# Interface Substitutions in an Antibody Fv Designed Against an SDR Family Oxidoreductase

The target is an SDR family oxidoreductase from Pseudomonadota, possibly a single domain of it.

Target sequence: MQENKVIIITGGSSGIGRAAALRFANQGDKVLITGRRAGPIEKTMAEHQNIAGLIADTASAEDAERTIAEAIGKWGRLDTLVNNAGAGAIL

Starting Fv, with each chain numbered sequentially: VH: EVQLEQSGAELMKPGASVKISCKATGYIVILHYLEWIKQRPGHSLEWIGEILAYRGKEYYNEKVKGKVTFTADASSNTAYMQLSSLTSEDSAVYYCARFEFPGAYWGQGTTLTVSS VL: DIELTQSPATLSVTPGDSVSLSCRASQSVDERLHWYQQKSHESPRLLIKYAEFSASGIPSRFSGSGSGTDFTLSINSVETEDFGVYFCQQSKKLPFTFGGGTKLDIK

Folding the sequences together gives this model.
Amino acid sequence: MQENKVIIITGGSSGIGRAAALRFANQGDKVLITGRRAGPIEKTMAEHQNIAGLIADTASAEDAERTIAEAIGKWGRLDTLVNNAGAGAIL
Amino acid sequence: EVQLEQSGAELMKPGASVKISCKATGYIVILHYLEWIKQRPGHSLEWIGEILAYRGKEYYNEKVKGKVTFTADASSNTAYMQLSSLTSEDSAVYYCARFEFPGAYWGQGTTLTVSS
Amino acid sequence: DIELTQSPATLSVTPGDSVSLSCRASQSVDERLHWYQQKSHESPRLLIKYAEFSASGIPSRFSGSGSGTDFTLSINSVETEDFGVYFCQQSKKLPFTFGGGTKLDIK
Repeated sequence: MQENKVIIITGGSSGIGRAAALRFANQGDKVLITGRRAGPIEKTMAEHQNIAGLIADTASAEDAERTIAEAIGKWGRLDTLVNNAGAGAIL
Repeated sequence: EVQLEQSGAELMKPGASVKISCKATGYIVILHYLEWIKQRPGHSLEWIGEILAYRGKEYYNEKVKGKVTFTADASSNTAYMQLSSLTSEDSAVYYCARFEFPGAYWGQGTTLTVSS
Repeated sequence: DIELTQSPATLSVTPGDSVSLSCRASQSVDERLHWYQQKSHESPRLLIKYAEFSASGIPSRFSGSGSGTDFTLSINSVETEDFGVYFCQQSKKLPFTFGGGTKLDIK
């Protein structure tokens, strides 16, 4: 039986990252997406209740720490981090 | 769902210490940053700092360094802020908050009055 | 520290008026600027996140705009329940900071 997973997708508000976020959310997973701009993040969040989001700069260690804390704080765990921004998608 | 419930108002004498509590329900308090904010009457909000307890990580605004200590107790799901060496400048309402980037959940506030 | 300067400090209006409140940051906060309403004896309430996106349950008469250093909160057709103090807050860098507030008085 598949448990719902908690997944972070950097760059998850556009392109391949967005598609992955929606695929995981449709499976029942909880997905935290990050991106540089709020508009694309808000649009992606509106498409599924399991998607949360925040602005994060992938070059910022502080932003990375808060992104991890946000996922763990919201859902109690973190199962997968998909480093999609700037390096390509891992699906 | 997520709620933050703070301890009641405190009337203290100068030089004393006080500990304000913030009990969380709907999530595990040590697993997320918890913010502390001060507001003196008629003034703006002042960020005191934050704690991420399961990582042992604390950040204090330089303006309150040495005045304030954050702790949390996982078994009671309660965070604490202790203020020491109280003066009248510490008279304020104090909030705990959980920012979901940003400020999604706030406690109701704890009024601290320090008077002779 | 990033300073946030709000203007005006106080604004007296008649219900039905439309108003704009300003927040200026001392350095860029990108889109990480948020607006709160605080009524007397209450905790702050999030109105606008990330400069322009309404928080859940916020009336459509509230809207936000701006990026970088200059931000605006607009209230179309002010209602009597809107009086209170409005704060901006940045979440770009620690320490997080709030503006000095704009008090909206109903005339």

All structures and binding outcomes here are computed estimates, not measurements.

## Candidate 1

The first candidate combines heavy Glu35→Tyr + heavy Glu50→Gln + light Phe53→Tyr. In the starting parent, Glu35 has no steady target contact, Glu50 forms a salt bridge with target Arg66, and Phe53 lies against target Ala38, Gly39 and Glu42.

Computationally, it binds far less favorably than the parent, which is retained. No reliable pose emerges. Neutralizing Arg66's partner is a plausible cause, although no substitution is isolated.

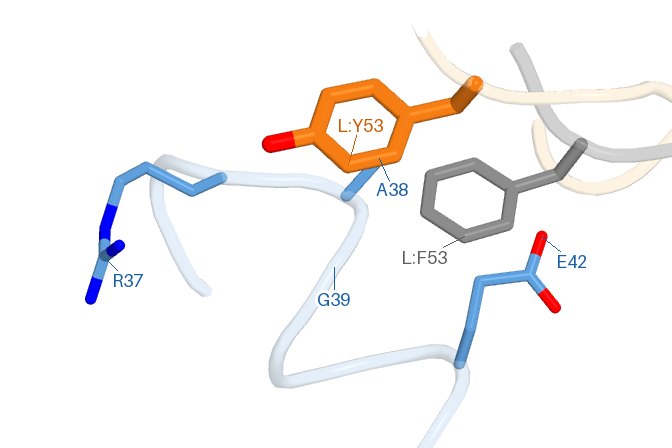
Light Phe53→Tyr, with the old side chain gray, the new one orange, and target Arg37, Ala38, Gly39 and Glu42 blue. Throughout, dashed lines are the polar contacts of just the one model drawn; some don't hold up in repeat predictions, and the text doesn't count them.

## Candidate 2

Heavy Tyr33→Phe removes the hydroxyl from a ring resting on target Arg66 and Ala69.

The predicted result is roughly equivalent, and the parent stays. Phenylalanine keeps both contacts and adds target Glu65, which loses its salt bridge to heavy Lys57. The hydroxyl appears dispensable.

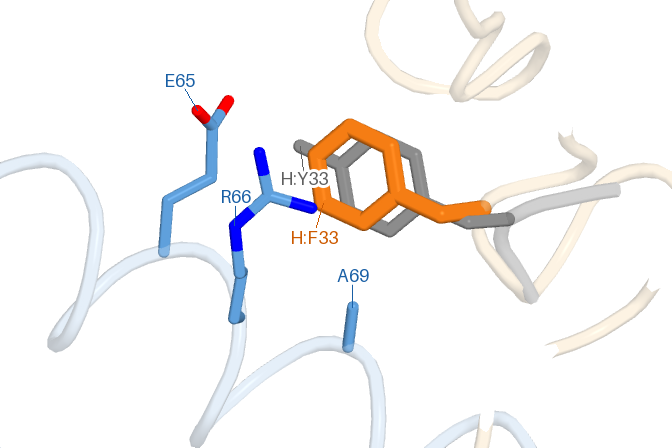
Heavy Tyr33→Phe beside target Glu65, Arg66 and Ala69.

## Candidate 3

Light Tyr50→Met replaces a residue that contacts target Ala38 and Ile55 and hydrogen-bonds to the latter's backbone.

This binder is a far weaker predicted hit than the parent and is discarded. It cannot be placed confidently, suggesting that a flexible thioether replaces tyrosine's rigid ring and hydroxyl poorly.

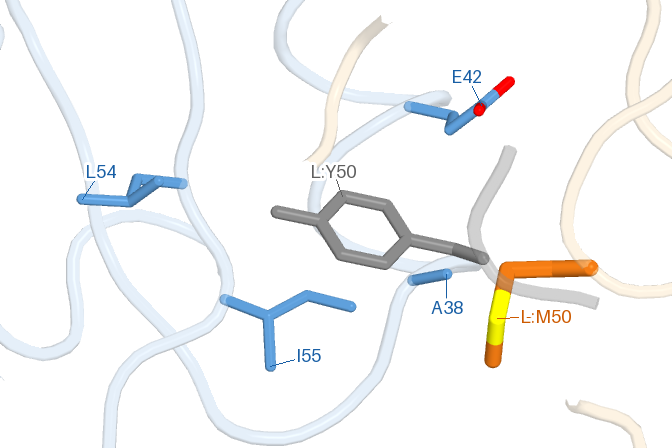
Light Tyr50→Met near target Ala38, Glu42, Leu54 and Ile55.

## Candidate 4

Next comes heavy Glu100→Arg + light Tyr50→Ile + light Phe96→Tyr. Glu100 pairs with target Lys74 near the like-charged Glu70, Tyr50 meets target Ala38 and Ile55, and Phe96 leans on target Arg66.

For binding, the combination is presumably far inferior to the parent, which stands. No dependable pose results. Losing Tyr50 may suffice, given candidate 3, so the other substitutions cannot be judged.

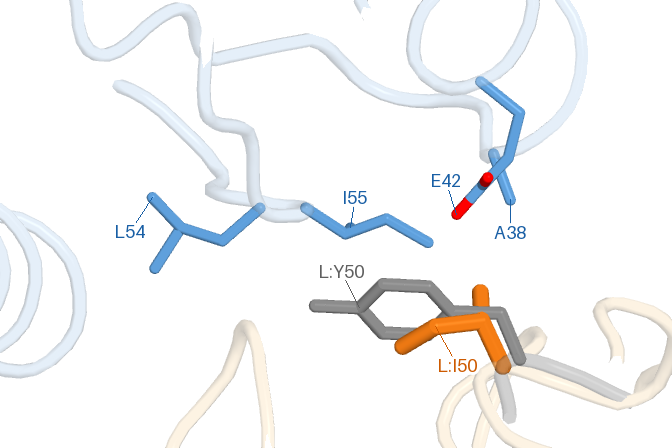
Light Tyr50→Ile, superimposed on the parent's pose, with target Ala38, Glu42, Leu54 and Ile55.

## Candidate 5

This candidate carries heavy Ala104→Met + light Phe53→Leu + light Leu94→Ile. Ala104 lacks steady target contact, Phe53 covers target Ala38, Gly39 and Glu42, and Leu94 touches target Glu62.

Its computed binding compares favorably, and it becomes the parent. Met104 stays unengaged, Leu53 grazes target Ala38 and Glu42, and Ile94 makes a backbone hydrogen bond with target Glu62. Heavy Leu31, Tyr54 and Phe101 gain contacts with target Gly73, Ala69 and Ala38, respectively, while heavy Tyr33 leaves Ala69 and light Lys49 loses its bridge to Glu42. The benefit may be distributed, and no single substitution can be credited.

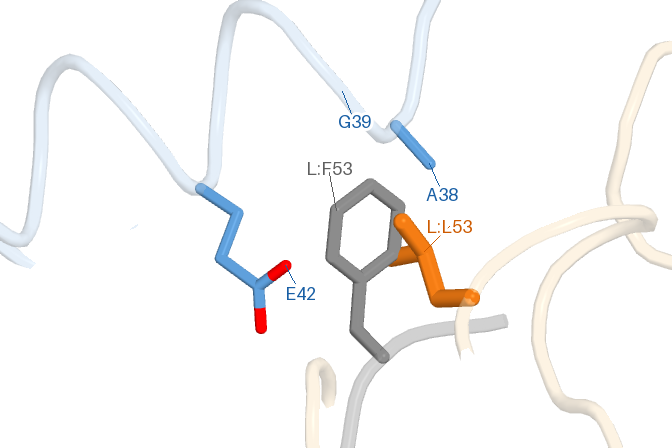
Light Phe53→Leu beside target Ala38, Gly39 and Glu42.

## Candidate 6

The substitutions are heavy Tyr33→Val + heavy Lys57→Val + light Phe96→His. Tyr33 and, marginally, Phe96 contact target Arg66, while Lys57 pairs with target Glu65.

Against the parent, the prediction is far worse, and the set is dropped. With no trustworthy pose, one can only infer that short valines supply neither the ring's surface nor lysine's charge.

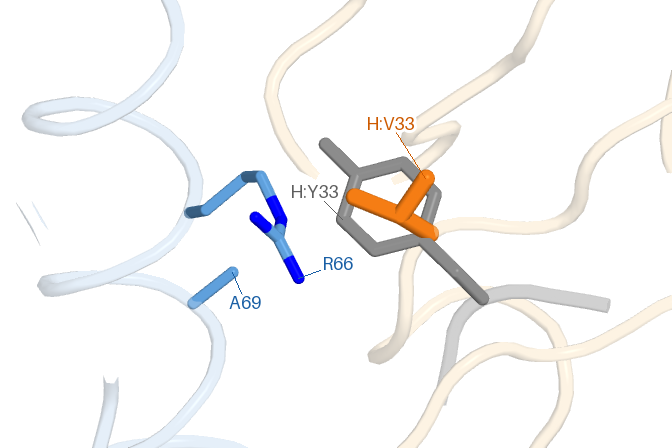
Heavy Tyr33→Val near target Arg66 and Ala69.

## Candidate 7

In heavy Leu52→Phe + heavy Lys57→Arg + heavy Glu100→Thr, the original residues respectively brush target Ala69, bridge to Glu65 and bridge to Lys74.

The candidate is a much weaker modelled hit, leaving the parent unchanged. Phe52 meets target Arg66, Arg57 only skims target Glu62, and Thr100 has no steady partner. Heavy Tyr54's contacts and light Arg32's hydrogen bond to target Ile55 also disappear. Losing two salt bridges together may contribute; conserving a charge does not guarantee conserving its pairing.

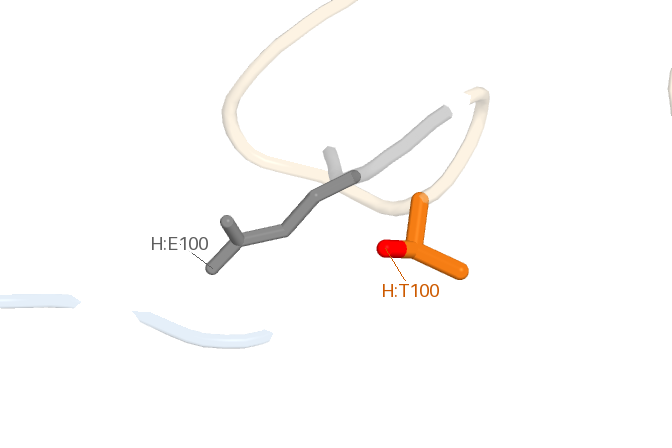
Heavy Glu100→Thr, with the parent superimposed on the new pose and no target residue near enough to draw.

## Candidate 8

Here heavy Leu31→Ile + light Tyr50→Phe + light Phe96→Leu are combined. Leu31 sits against target Gly73, Tyr50 against target Ala38 and Ile55, and Phe96 just reaches target Arg66.

These substitutions presumably make binding far inferior to the parent's and are not kept. Phe50 preserves the packing, but Ile31 moves to target Ala69 and Leu96 disengages. The pose shifts, separating heavy Tyr33 and Glu50 from Arg66, and new polar contacts with target Glu62 and Glu65 apparently cannot compensate.

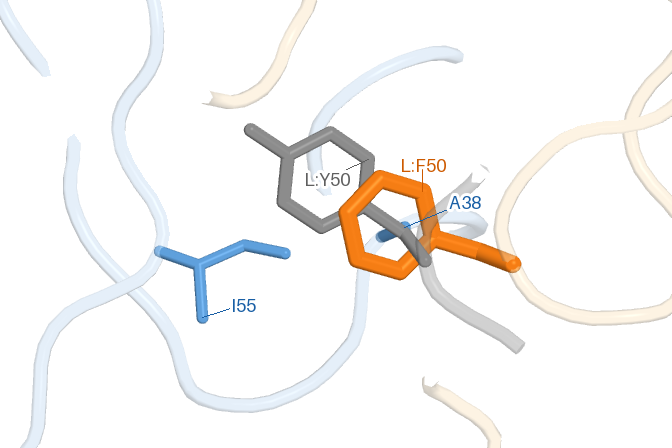
Light Tyr50→Phe beside target Ala38 and Ile55.

## Candidate 9

Heavy Tyr54→Ser shortens a residue that touches target Ile72 and hydrogen-bonds to the backbone of target Ala69.

Computationally, this candidate binds more favorably and replaces the parent. Serine makes no steady contact, and heavy Pro102 loosens from target Met45. The contacts do not explain the gain.

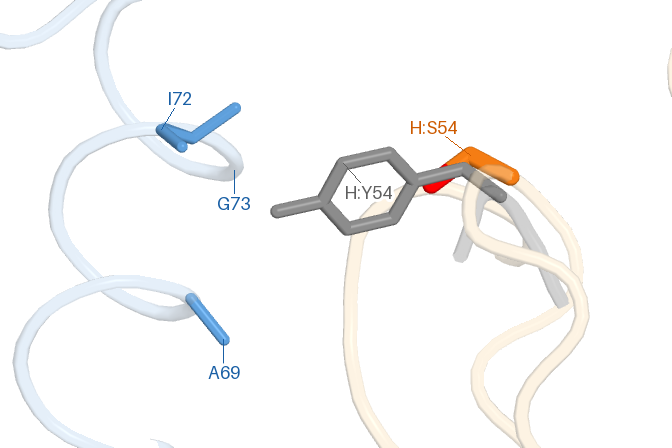
Heavy Tyr54→Ser near target Ala69, Ile72 and Gly73.

## Candidate 10

The next set is heavy His32→Trp + light Glu31→Asp + light Phe96→Gln. His32 contacts target Gly73 and Lys74, Glu31 engages target Arg37 and the Ala38 backbone, and Phe96 grazes target Arg66.

The computed comparison comes out far worse, so the parent remains. In a shifted pose, Trp32 meets target Leu54 and Glu70, Asp31 keeps only the backbone hydrogen bond, and Gln96 is unengaged. Arg66 again loses heavy Tyr33 and Glu50. Tryptophan's bulk or the missing Phe96 ring could be responsible.

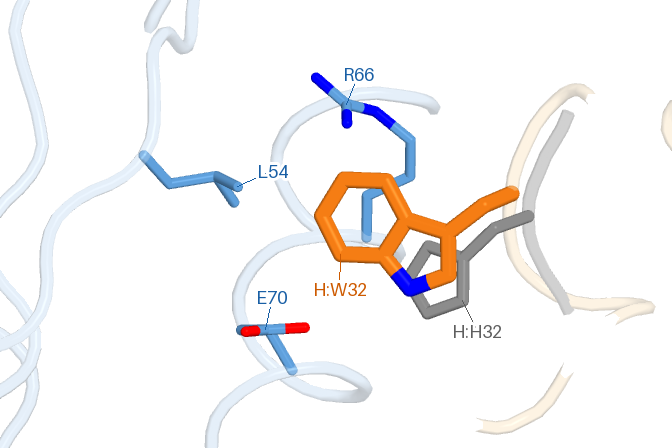
Heavy His32→Trp, with the parent superimposed on the new pose, near target Leu54, Arg66 and Glu70.

## Candidate 11

Light Glu31→Arg reverses the charge of a residue lying against target Arg37 and hydrogen-bonded to the Ala38 backbone.

The result is a far weaker predicted hit than the parent and is rejected. Arg31 still touches Arg37 but lacks the hydrogen bond, and light Ile94 loses its bond to target Glu62. Repulsion near target Arg36 and Arg37 probably contributes.

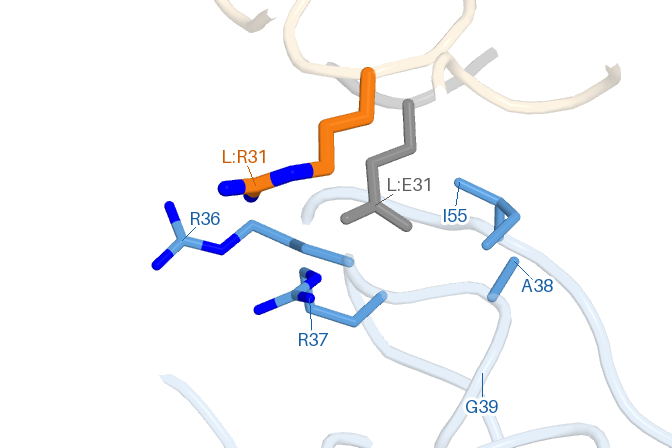
Light Glu31→Arg among target Arg36, Arg37, Ala38, Gly39 and Ile55.

## Candidate 12

This candidate joins light Asp30→Glu + light Arg32→Asp + light Phe96→Asn. Asp30 pairs with target Arg36, and Phe96 skims target Arg66. Arg32 bridges to target Asp63 and holds Ile55 through packing and a backbone hydrogen bond.

Binding is expected to be far inferior, and the parent is kept. All three positions lose contact and the pose changes. Placing a carboxylate opposite Asp63 is a likely, though unisolated, cause.

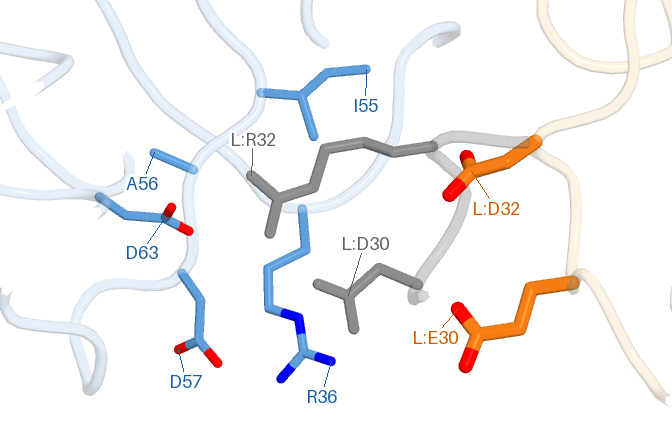
Light Arg32→Asp + light Asp30→Glu near target Arg36, Ile55, Asp57 and Asp63.

## Candidate 13

Heavy Leu52→Ala + heavy Pro102→Leu + light Lys92→Asn alters glancing contacts: Leu52 with target Ala69, Pro102 with target Glu42 and Met45, and Lys92 with target Glu62 and Asp63.

Modelled binding compares unfavorably, and the parent stays. Leu102 settles against Met45, but Ala52 and Asn92 disengage. New packing elsewhere seemingly fails to offset losing heavy Lys57's salt bridge, heavy Phe101's contact with target Leu54 and light Arg32's hydrogen bond.

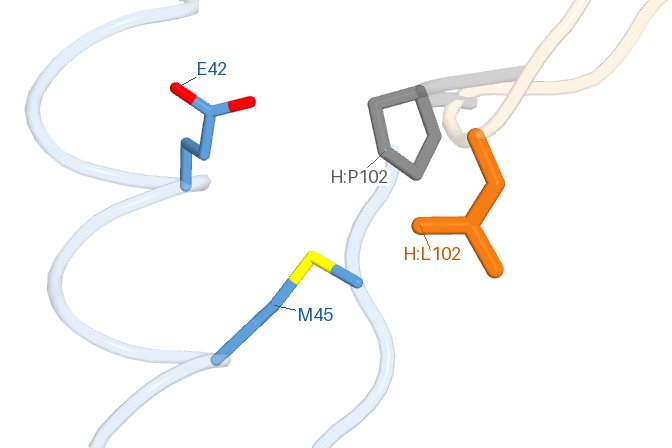
Heavy Pro102→Leu beside target Glu42 and Met45.

## Candidate 14

The substitutions are heavy Glu100→Asp + heavy Pro102→Thr + light Ala55→Val. Glu100 bridges to target Lys74 near Glu70, Pro102 brushes target Glu42 and Met45, and Ala55 has no steady partner.

The prediction is better, making this candidate the parent. Asp100 stays near Glu70 without the bridge, Thr102 grazes Met45, and Val55 remains unengaged. Light Leu53 fits more closely against Glu42, which may help, but the contacts offer no clear explanation.

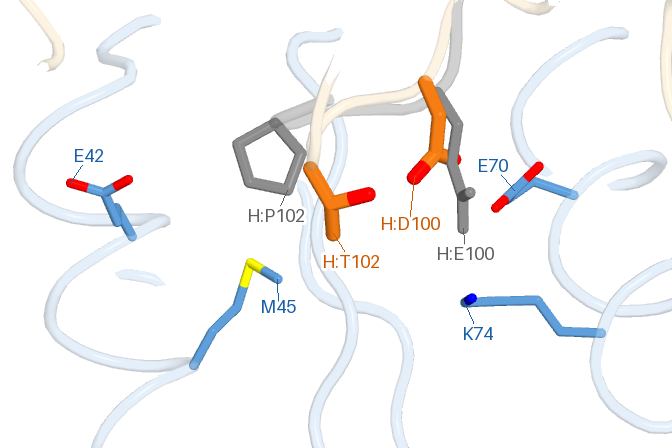
Heavy Glu100→Asp + heavy Pro102→Thr with target Glu42, Met45, Glu70 and Lys74.

## Candidate 15

This set comprises heavy Arg55→Ser + light Asp30→Trp + light Glu31→Gln. Arg55 skims target Ala69 and Ile72, Asp30 now lacks steady contact, and Glu31 bridges to target Arg37 and hydrogen-bonds to the Ala38 backbone.

Binding is presumably on par with the parent, which is retained. Trp30 spreads across target Arg36, Ile55, Ala56 and Asp57, Gln31 keeps only the hydrogen bond, and Ser55 is unengaged. The added surface may be cancelled by lost salt bridges to target Arg37 and Glu42 and reduced packing around Ala38.

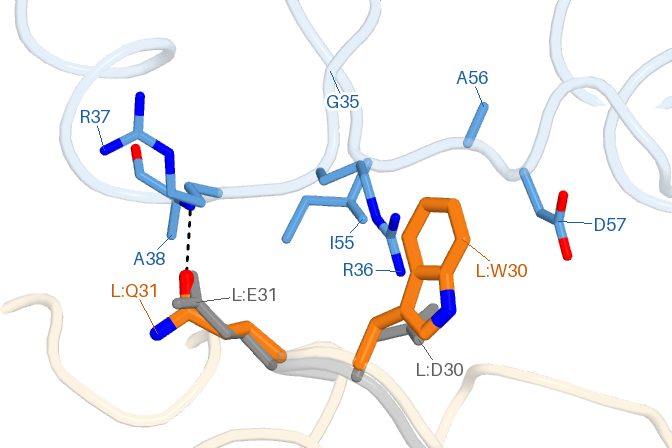
Light Glu31→Gln + light Asp30→Trp near target Arg36, Arg37, Ala38, Ile55, Ala56 and Asp57.

## What the predictions favor

Candidate 14 is the best design, predicted to bind far better than the start. It carries heavy Tyr54→Ser + Glu100→Asp + Pro102→Thr + Ala104→Met and light Phe53→Leu + Ala55→Val + Leu94→Ile.

Final Fv: VH: EVQLEQSGAELMKPGASVKISCKATGYIVILHYLEWIKQRPGHSLEWIGEILASRGKEYYNEKVKGKVTFTADASSNTAYMQLSSLTSEDSAVYYCARFDFTGMYWGQGTTLTVSS VL: DIELTQSPATLSVTPGDSVSLSCRASQSVDERLHWYQQKSHESPRLLIKYAELSVSGIPSRFSGSGSGTDFTLSINSVETEDFGVYFCQQSKKIPFTFGGGTKLDIK

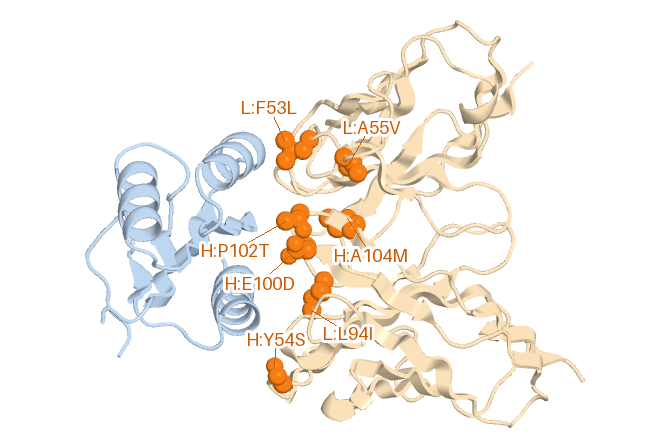
The final complex, with the target pale blue, the binder pale orange and substituted side chains as orange spheres.

The confidently modelled interface favors complementary charges: heavy Glu50 and Lys57 opposite target Arg66 and Glu65, and light Glu31, Arg32 and Lys49 opposite target Arg37, Asp63 and Glu42. Rings supply much of the packing: light Tyr50 on target Ala38 and Ile55, heavy Phe101 along the target helix from Ala38 to Met45, heavy His32 on target Gly73 and Lys74, and tyrosine or phenylalanine at heavy 33 on target Arg66. Serine is preferred to tyrosine at heavy 54, despite touching less.

The predictions disfavor arginine at light 31 and methionine at light 50, each tested alone. Combined substitutions also caution against stripping Arg66 of its partners, reversing light Arg32's charge or replacing light Phe96, although none of these effects is isolated.